Designing a minibinder against an Abi family protein

The target is an Abi family protein from Bacteroidota, possibly a single domain of it: MVTEDIKLILKNLIKSGILPKTMSTRKVVEYLNSKEYHRAKLYLPEFKELLGRRRIGADKNFEFDTLKVIEFEMELQGTISFPVN

The starting binder has 92 residues: DEEEEEEEEERERRIRRRRLELLDRNNFPDIMKKVVTQIVKRIVPFKKNLSREDVKNMIDEIKDVIDEEPPGSLVRRILTFLVEFLEELLKQ

The predicted pose of the binder on its target:
Amino acid sequence: MVTEDIKLILKNLIKSGILPKTMSTRKVVEYLNSKEYHRAKLYLPEFKELLGRRRIGADKNFEFDTLKVIEFEMELQGTISFPVN
Amino acid sequence: DEEEEEEEEERERRIRRRRLELLDRNNFPDIMKKVVTQIVKRIVPFKKNLSREDVKNMIDEIKDVIDEEPPGSLVRRILTFLVEFLEELLKQ
């Protein structure tokens, strides 16, 4: 509902180039702004599918899907649970 | 006639649904502000500084997206409200 509308808008903003398609690990850590979601945590296997993590050449270089990172952040903040009136 | 009662009940249900939709529309600006605010919160981290020039450029980019959307679509309506929100920010 409202959450799906927000996702659809963000998807359009990524497609248009207003938002980047991918994020570096450093950007993800800065974006989540949480002591729990540090580099080592984001490299765990469970975050590969969850955040769309992909290796960029060298072993230490990864990128993450911007939309999935934002969706994950929205769940943490409870934004997805907007009540229906 | 039971058939007439069923038709009247259906009509009453449609009227009630329409009234609920109108109530949601009366709250639409508040809900839209929340949606737009949530969208802006997710844009800001990707803009180094939200300078007046950055906001103006973003408005122009969003207007291009709006033009690509069908008239009356929800995406177009939300983006239009987002533009209005950003233009109001520029006044401050």

All structures here are computed, and each mutation's effect is inferred from the predicted interface rather than measured.

Step 1 changes the binder's glutamine 38 to arginine, valine 65 to leucine and leucine 79 to phenylalanine. The modelled interface deteriorates sharply, so the starting design remains the reference. There, Gln38 lies against the target's Ile6 and Thr79, Val65 grazes its Asn12 and Ser16, and Leu79 rests on its Ile9. The variant cannot be placed reliably, and no single mutation can be blamed.

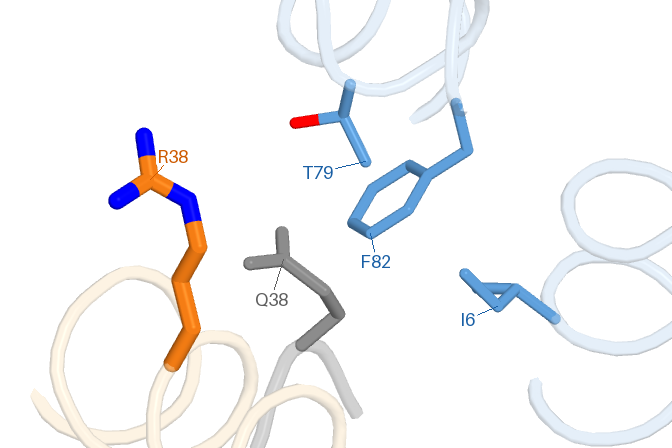
Glutamine 38 to arginine near the target's Ile6, Thr79 and Phe82, with the variant laid onto the earlier pose, the old side chain gray, the new one orange and target residues blue. The close-ups each come from a single predicted structure, whose polar contacts are dashed; the discussion ignores those that don't recur across predictions.

Step 2 makes valine 65 to leucine alone. Predicted affinity holds steady, and the reference stays. The longer side chain, on binder helix 3, turns a glancing touch into proper packing with the target's Asn12 and Ser16. Both are polar, so extra hydrocarbon probably earns little there.

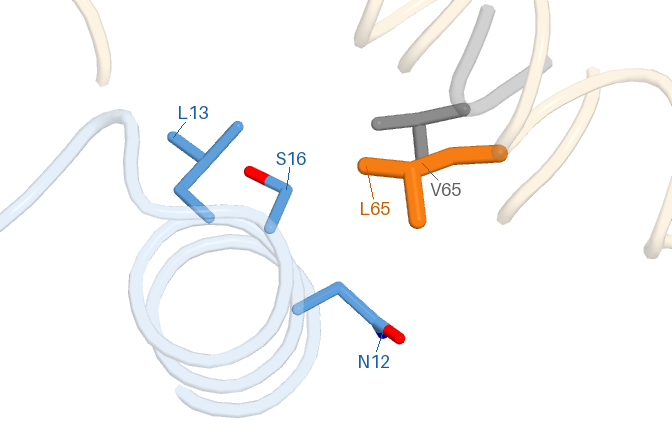
Valine 65 to leucine beside the target's Asn12, Leu13 and Ser16.

Step 3 combines lysine 41 to arginine, arginine 42 to alanine and proline 45 to phenylalanine, all in binder helix 2. The modelled interface improves, and this variant becomes the reference. Lys41 has no lasting contact, whereas Arg41 lies against the target's Tyr31, hydrogen bonds to its backbone and takes over the salt bridge to Glu73 from the binder's Arg42. Ala42 keeps the contact with target Ile70 and adds Tyr31. Phe45 gives up proline's backbone hydrogen bond to target Lys27 but spreads across Lys27, Glu30 and Tyr31.

The pose shifts too. The binder's Met32 gains target Val2, and Val35 gains Ile6 and Thr79, while its Gln38, Ile39 and Ile43 leave Ile6, Ile9 and Leu13 respectively. A small residue between two large ones may let the helix settle around the target's Tyr31, though the credit belongs to the three mutations jointly.

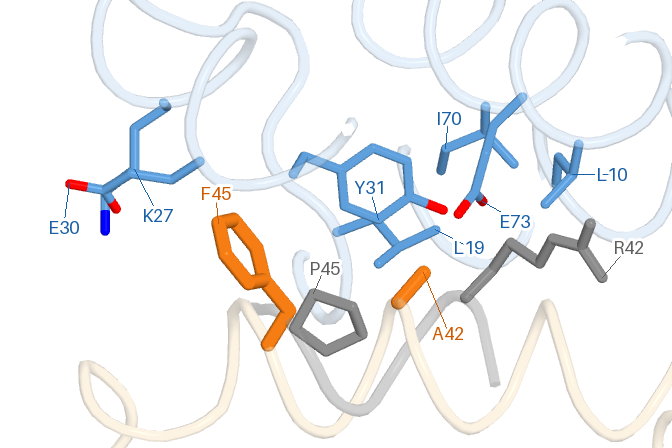
Arginine 42 to alanine and proline 45 to phenylalanine, with the target's Lys27, Glu30, Tyr31, Ile70 and Glu73.

Step 4, glutamate 61 to lysine, leaves predicted affinity essentially unchanged and is not kept. Either side chain on helix 3 leans on the target's Ser16 without forming a salt bridge, which suggests that charge matters little here.

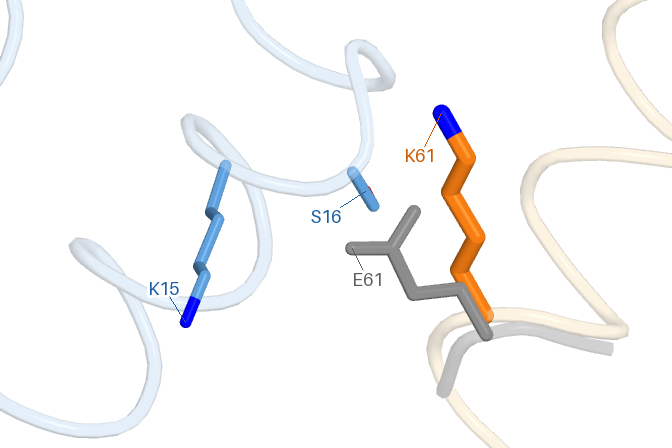
Glutamate 61 to lysine near the target's Lys15 and Ser16.

In step 5, isoleucine 39 to leucine, the modelled interface is about as good as before, and the reference stands. Leucine keeps this helix 2 position against the target's Met74 and also reaches Leu10. The two equally sized hydrophobic residues seem to serve equally well.

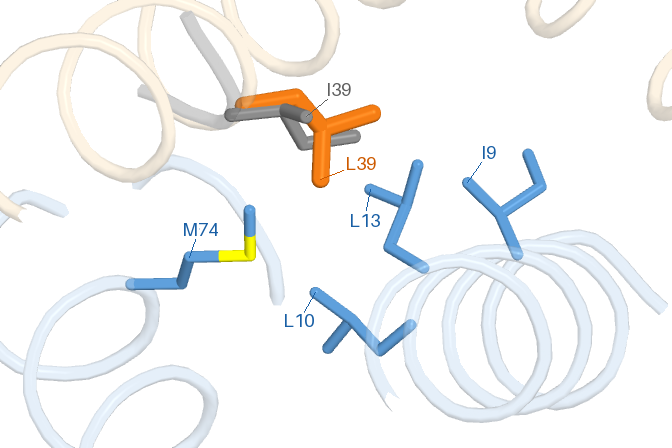
Isoleucine 39 to leucine among the target's Ile9, Leu10, Leu13 and Met74.

Step 6 changes valine 75 to glutamate. Predicted affinity falls steeply, and the mutation is dropped. Val75, on helix 4, covers the target's Asp5, Leu8 and Ile9, while glutamate retains only the last two. A carboxylate is probably costly against these hydrophobic side chains and close to an acidic one. Elsewhere the binder loses its contacts from Met32 to target Val2, Met58 to Gly17 and Glu61 to Ser16, gaining only Lys47 against Ile18.

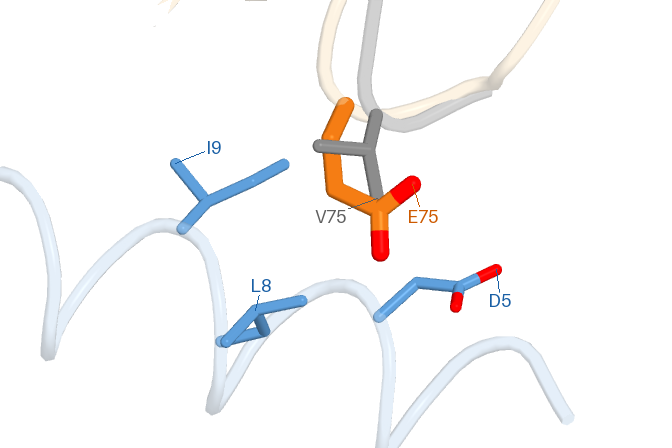
Valine 75 to glutamate facing the target's Asp5, Leu8 and Ile9.

Step 7 brings together isoleucine 43 to serine, valine 65 to aspartate and isoleucine 78 to tryptophan. The set is predicted to diminish binding greatly and is discarded. In the reference these residues meet the target's Ile18, Asn12 and Ile9 respectively, but the variant has no dependable pose. Lost hydrophobic surface, a new charge or the bulk of tryptophan could each contribute.

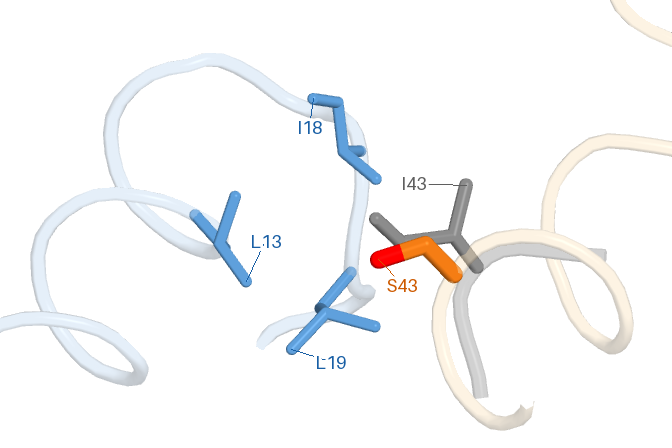
Isoleucine 43 to serine near the target's Leu13, Ile18 and Leu19.

Step 8 changes phenylalanine 46 to arginine, lysine 48 to serine and glutamate 69 to alanine. The modelled interface deteriorates badly, leaving the reference in place. The binder's Phe46 normally nestles among the target's Leu19, Pro20, Met23 and Thr66. The other two sit in loops, Lys48 near the like charge of target Lys27 and Glu69 just brushing Leu8. Putting a charge in the ring's largely nonpolar site is the likeliest cause, but the variant's position is too uncertain to confirm it.

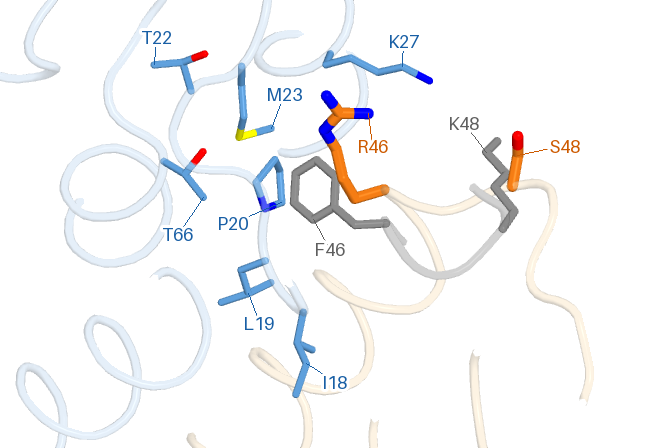
Phenylalanine 46 to arginine and lysine 48 to serine, with the target's Leu19, Pro20, Met23, Lys27 and Thr66.

Step 9 makes glutamine 38 to arginine by itself. Predicted affinity rises, and the variant is the new reference. Arginine keeps glutamine's contacts with the target's Met74 and Thr79, adds Gln77 and forms a salt bridge with Glu73. The binder's Phe46 also picks up target Tyr31. Arginine's long stem can lie along the surface while its charged tip reaches the acid, which plausibly explains the gain. The same mutation appears in step 1, but with other companions and before the pose shift.

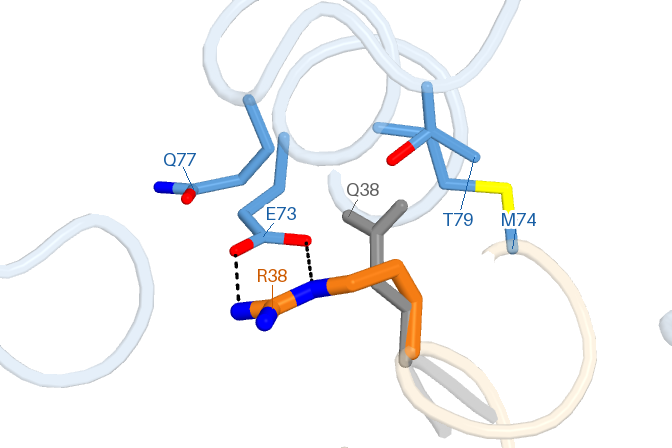
Glutamine 38 to arginine with the target's Glu73, Met74, Gln77 and Thr79.

Step 10 tries alanine 42 to tryptophan, isoleucine 43 to leucine and valine 75 to alanine. Predicted affinity falls a long way, and none is retained. Trp42 extends beyond alanine's partners, the target's Tyr31 and Ile70, to Ile6, Leu10, Leu19 and Met74, and hydrogen bonds to Tyr31. However, the pose moves, Leu43 only skims target Ile18 and Leu19, and Ala75 holds just Ile9. The binder's Met32 and Val35 also leave target Val2 and Thr79. More contacts at one position evidently need not mean a better overall fit.

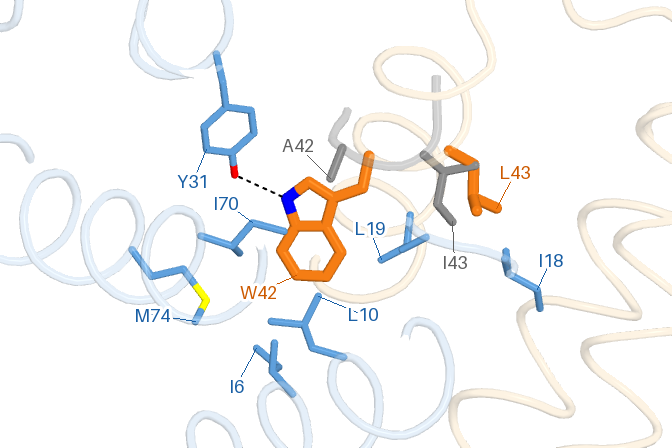
Alanine 42 to tryptophan and isoleucine 43 to leucine, with the target's Leu10, Ile18, Leu19, Tyr31, Ile70 and Met74.

Step 11 changes glutamate 9 to arginine, arginine 17 to lysine and isoleucine 31 to leucine. No real change in binding is predicted, so the reference holds. The first two lie on helix 1, with no sustained target contact, and either residue at 31 hardly reaches the target's Thr79. The binder's Val35 and Phe46 lose target Thr79 and Tyr31 at no apparent cost.

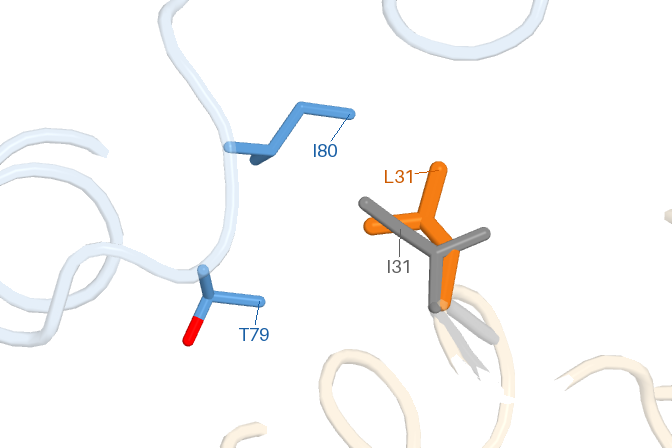
Isoleucine 31 to leucine near the target's Thr79 and Ile80.

With step 12, methionine 58 to leucine, the modelled interface deteriorates severely, and methionine stays. From helix 3, Met58 stretches across the target's Ser16, Gly17 and Ile18, where a helix runs into a loop. Leucine reaches only Ile18. Although both are hydrophobic, the longer, unbranched methionine probably follows this contour better.

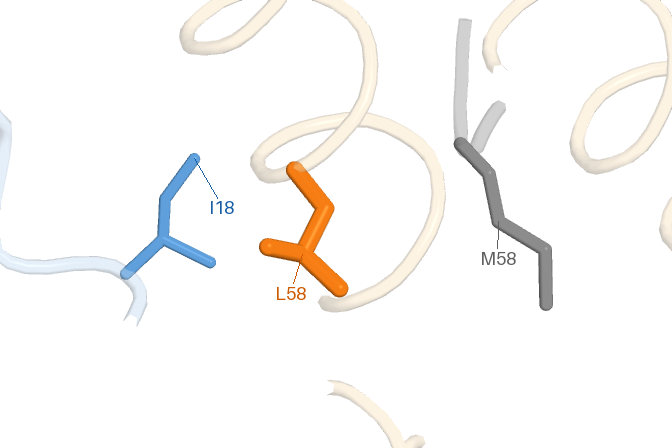
Methionine 58 to leucine by the target's Ile18, with the old binder laid onto the new pose.

Step 13, alanine 42 to leucine, is predicted to diminish binding substantially and is set aside. Leucine meets the same target residues, Tyr31 and Ile70, but the binder moves. Its Met32, Val35 and Arg38 lose target Val2, Thr79 and Gln77, and new contacts with Phe82, Lys27 and Ile18 do not compensate. As with tryptophan, the bulk appears to push helix 2 out of place. The starting design accommodates arginine here, but in a different pose.

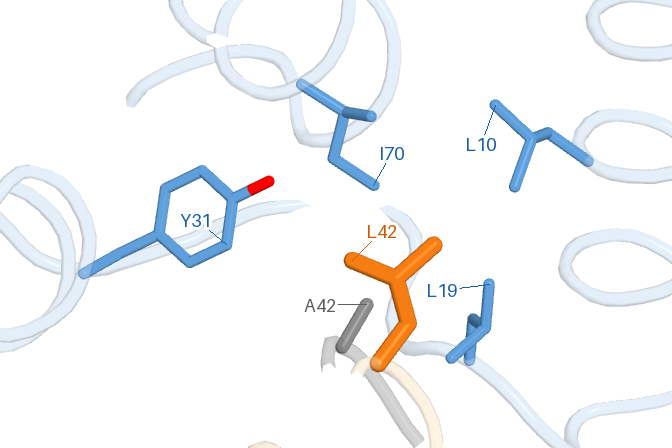
Alanine 42 to leucine among the target's Leu10, Leu19, Tyr31 and Ile70.

Step 14 changes asparagine 26 to lysine. Predicted affinity falls, so the reference is unchanged. Neither residue on helix 1 has a stable target contact. The binder's Val35 and Phe46 lose target Thr79 and Tyr31, but the same losses are harmless in step 11, so the contacts do not explain this result.

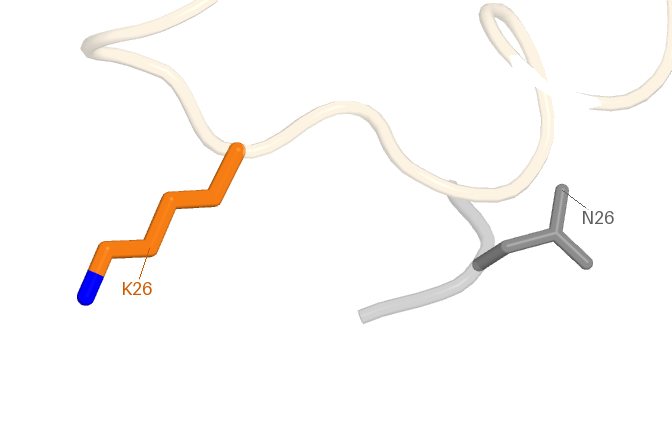
Asparagine 26 to lysine, with the old binder laid onto the new pose and no target residue close enough to draw.

Step 15 combines isoleucine 43 to valine, phenylalanine 46 to histidine and leucine 79 to isoleucine. The modelled interface deteriorates, and the set is not adopted. Val43 and Ile79 preserve the contacts with the target's Ile18 and Ile9. His46 still meets target Leu19, Pro20 and Met23 but loses Tyr31 and Thr66. The binder's Met58 also leaves target Ser16, while Ile62 gains Leu13. The smaller, more polar ring may fill its site less well, though its effect is not isolated.

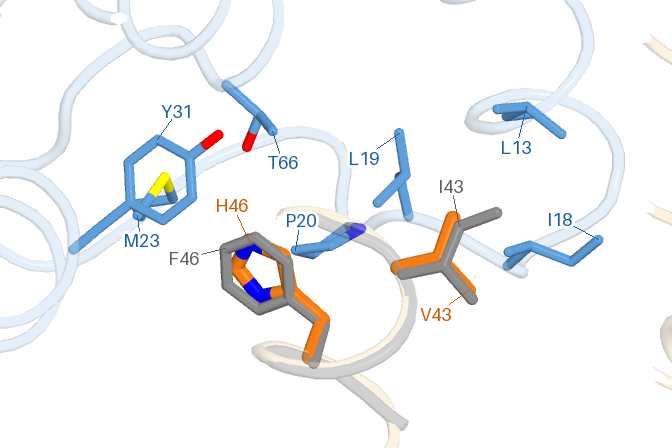
Phenylalanine 46 to histidine and isoleucine 43 to valine, with the target's Ile18, Leu19, Pro20, Met23, Tyr31 and Thr66.

Step 16, leucine 74 to tyrosine, leaves predicted affinity level and is not carried forward. Leucine on helix 4 only brushes the target's Val2 and Asp5, and tyrosine only Asp5. The position seems too peripheral for a larger ring to matter.

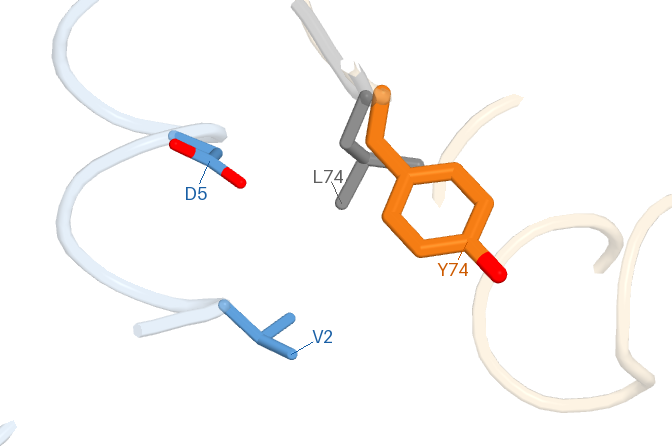
Leucine 74 to tyrosine near the target's Val2 and Asp5.

Step 17 changes arginine 38 to threonine, glutamate 69 to glycine and valine 75 to asparagine. Predicted affinity falls sharply, and the reference stays. Thr38 keeps the target's Met74 and hydrogen bonds to Gln77, but loses Thr79 and the salt bridge to Glu73. Gly69 and Asn75 both lose touch with target Leu8. Steps 6 and 9 suggest that the mutations at 38 and 75 both contribute, though their shares are unknown.

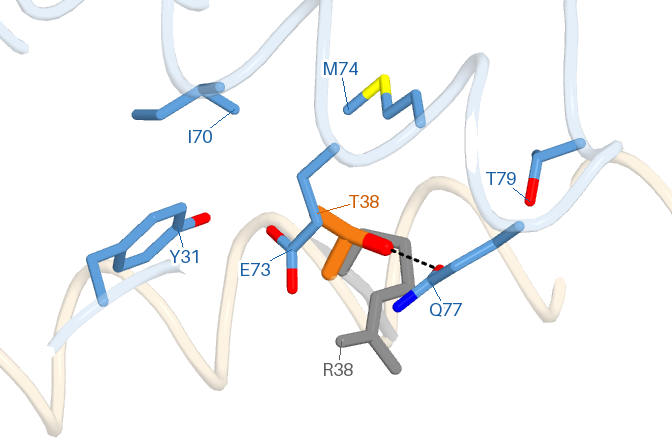
Arginine 38 to threonine with the target's Glu73, Met74, Gln77 and Thr79.

The best design overall comes from step 9 and carries Arg38, Arg41, Ala42 and Phe45. Its modelled interface is confidently placed and greatly improved over the start.

Its sequence is: DEEEEEEEEERERRIRRRRLELLDRNNFPDIMKKVVTRIVRAIVFFKKNLSREDVKNMIDEIKDVIDEEPPGSLVRRILTFLVEFLEELLKQ

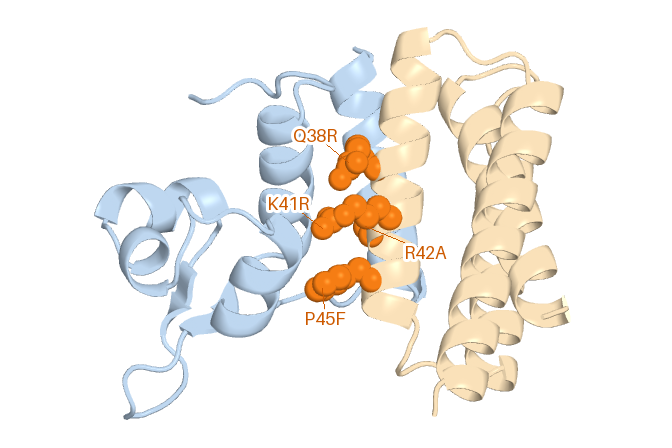
The whole final complex, with the target pale blue, the binder pale orange and side chains that differ from the start as orange spheres.

Against this target, the predictions favor a closely seated helix 2. Arginines at binder positions 38 and 41 pair with the target's Glu73, a small residue at 42 faces its Tyr31 and Ile70, and phenylalanine at 45 covers its Lys27, Glu30 and Tyr31, although 41 and 45 are never tested alone. Phenylalanine at 46 suits the nonpolar site around target Leu19, Pro20 and Met23. Beyond that helix, the predictions favor methionine at 58 across target Ser16 to Ile18, and valine at 75 against Leu8 and Ile9, flanked by aliphatic residues at 78 and 79.

They argue against bulk at 42, leucine at 58 and a charge at 75. Less certainly, since the evidence comes from combined mutations, they disfavor polar residues at 43 and 46 and small or uncharged polar ones at 75. The swaps tried singly at 39, 61, 65 and 74 make little predicted difference.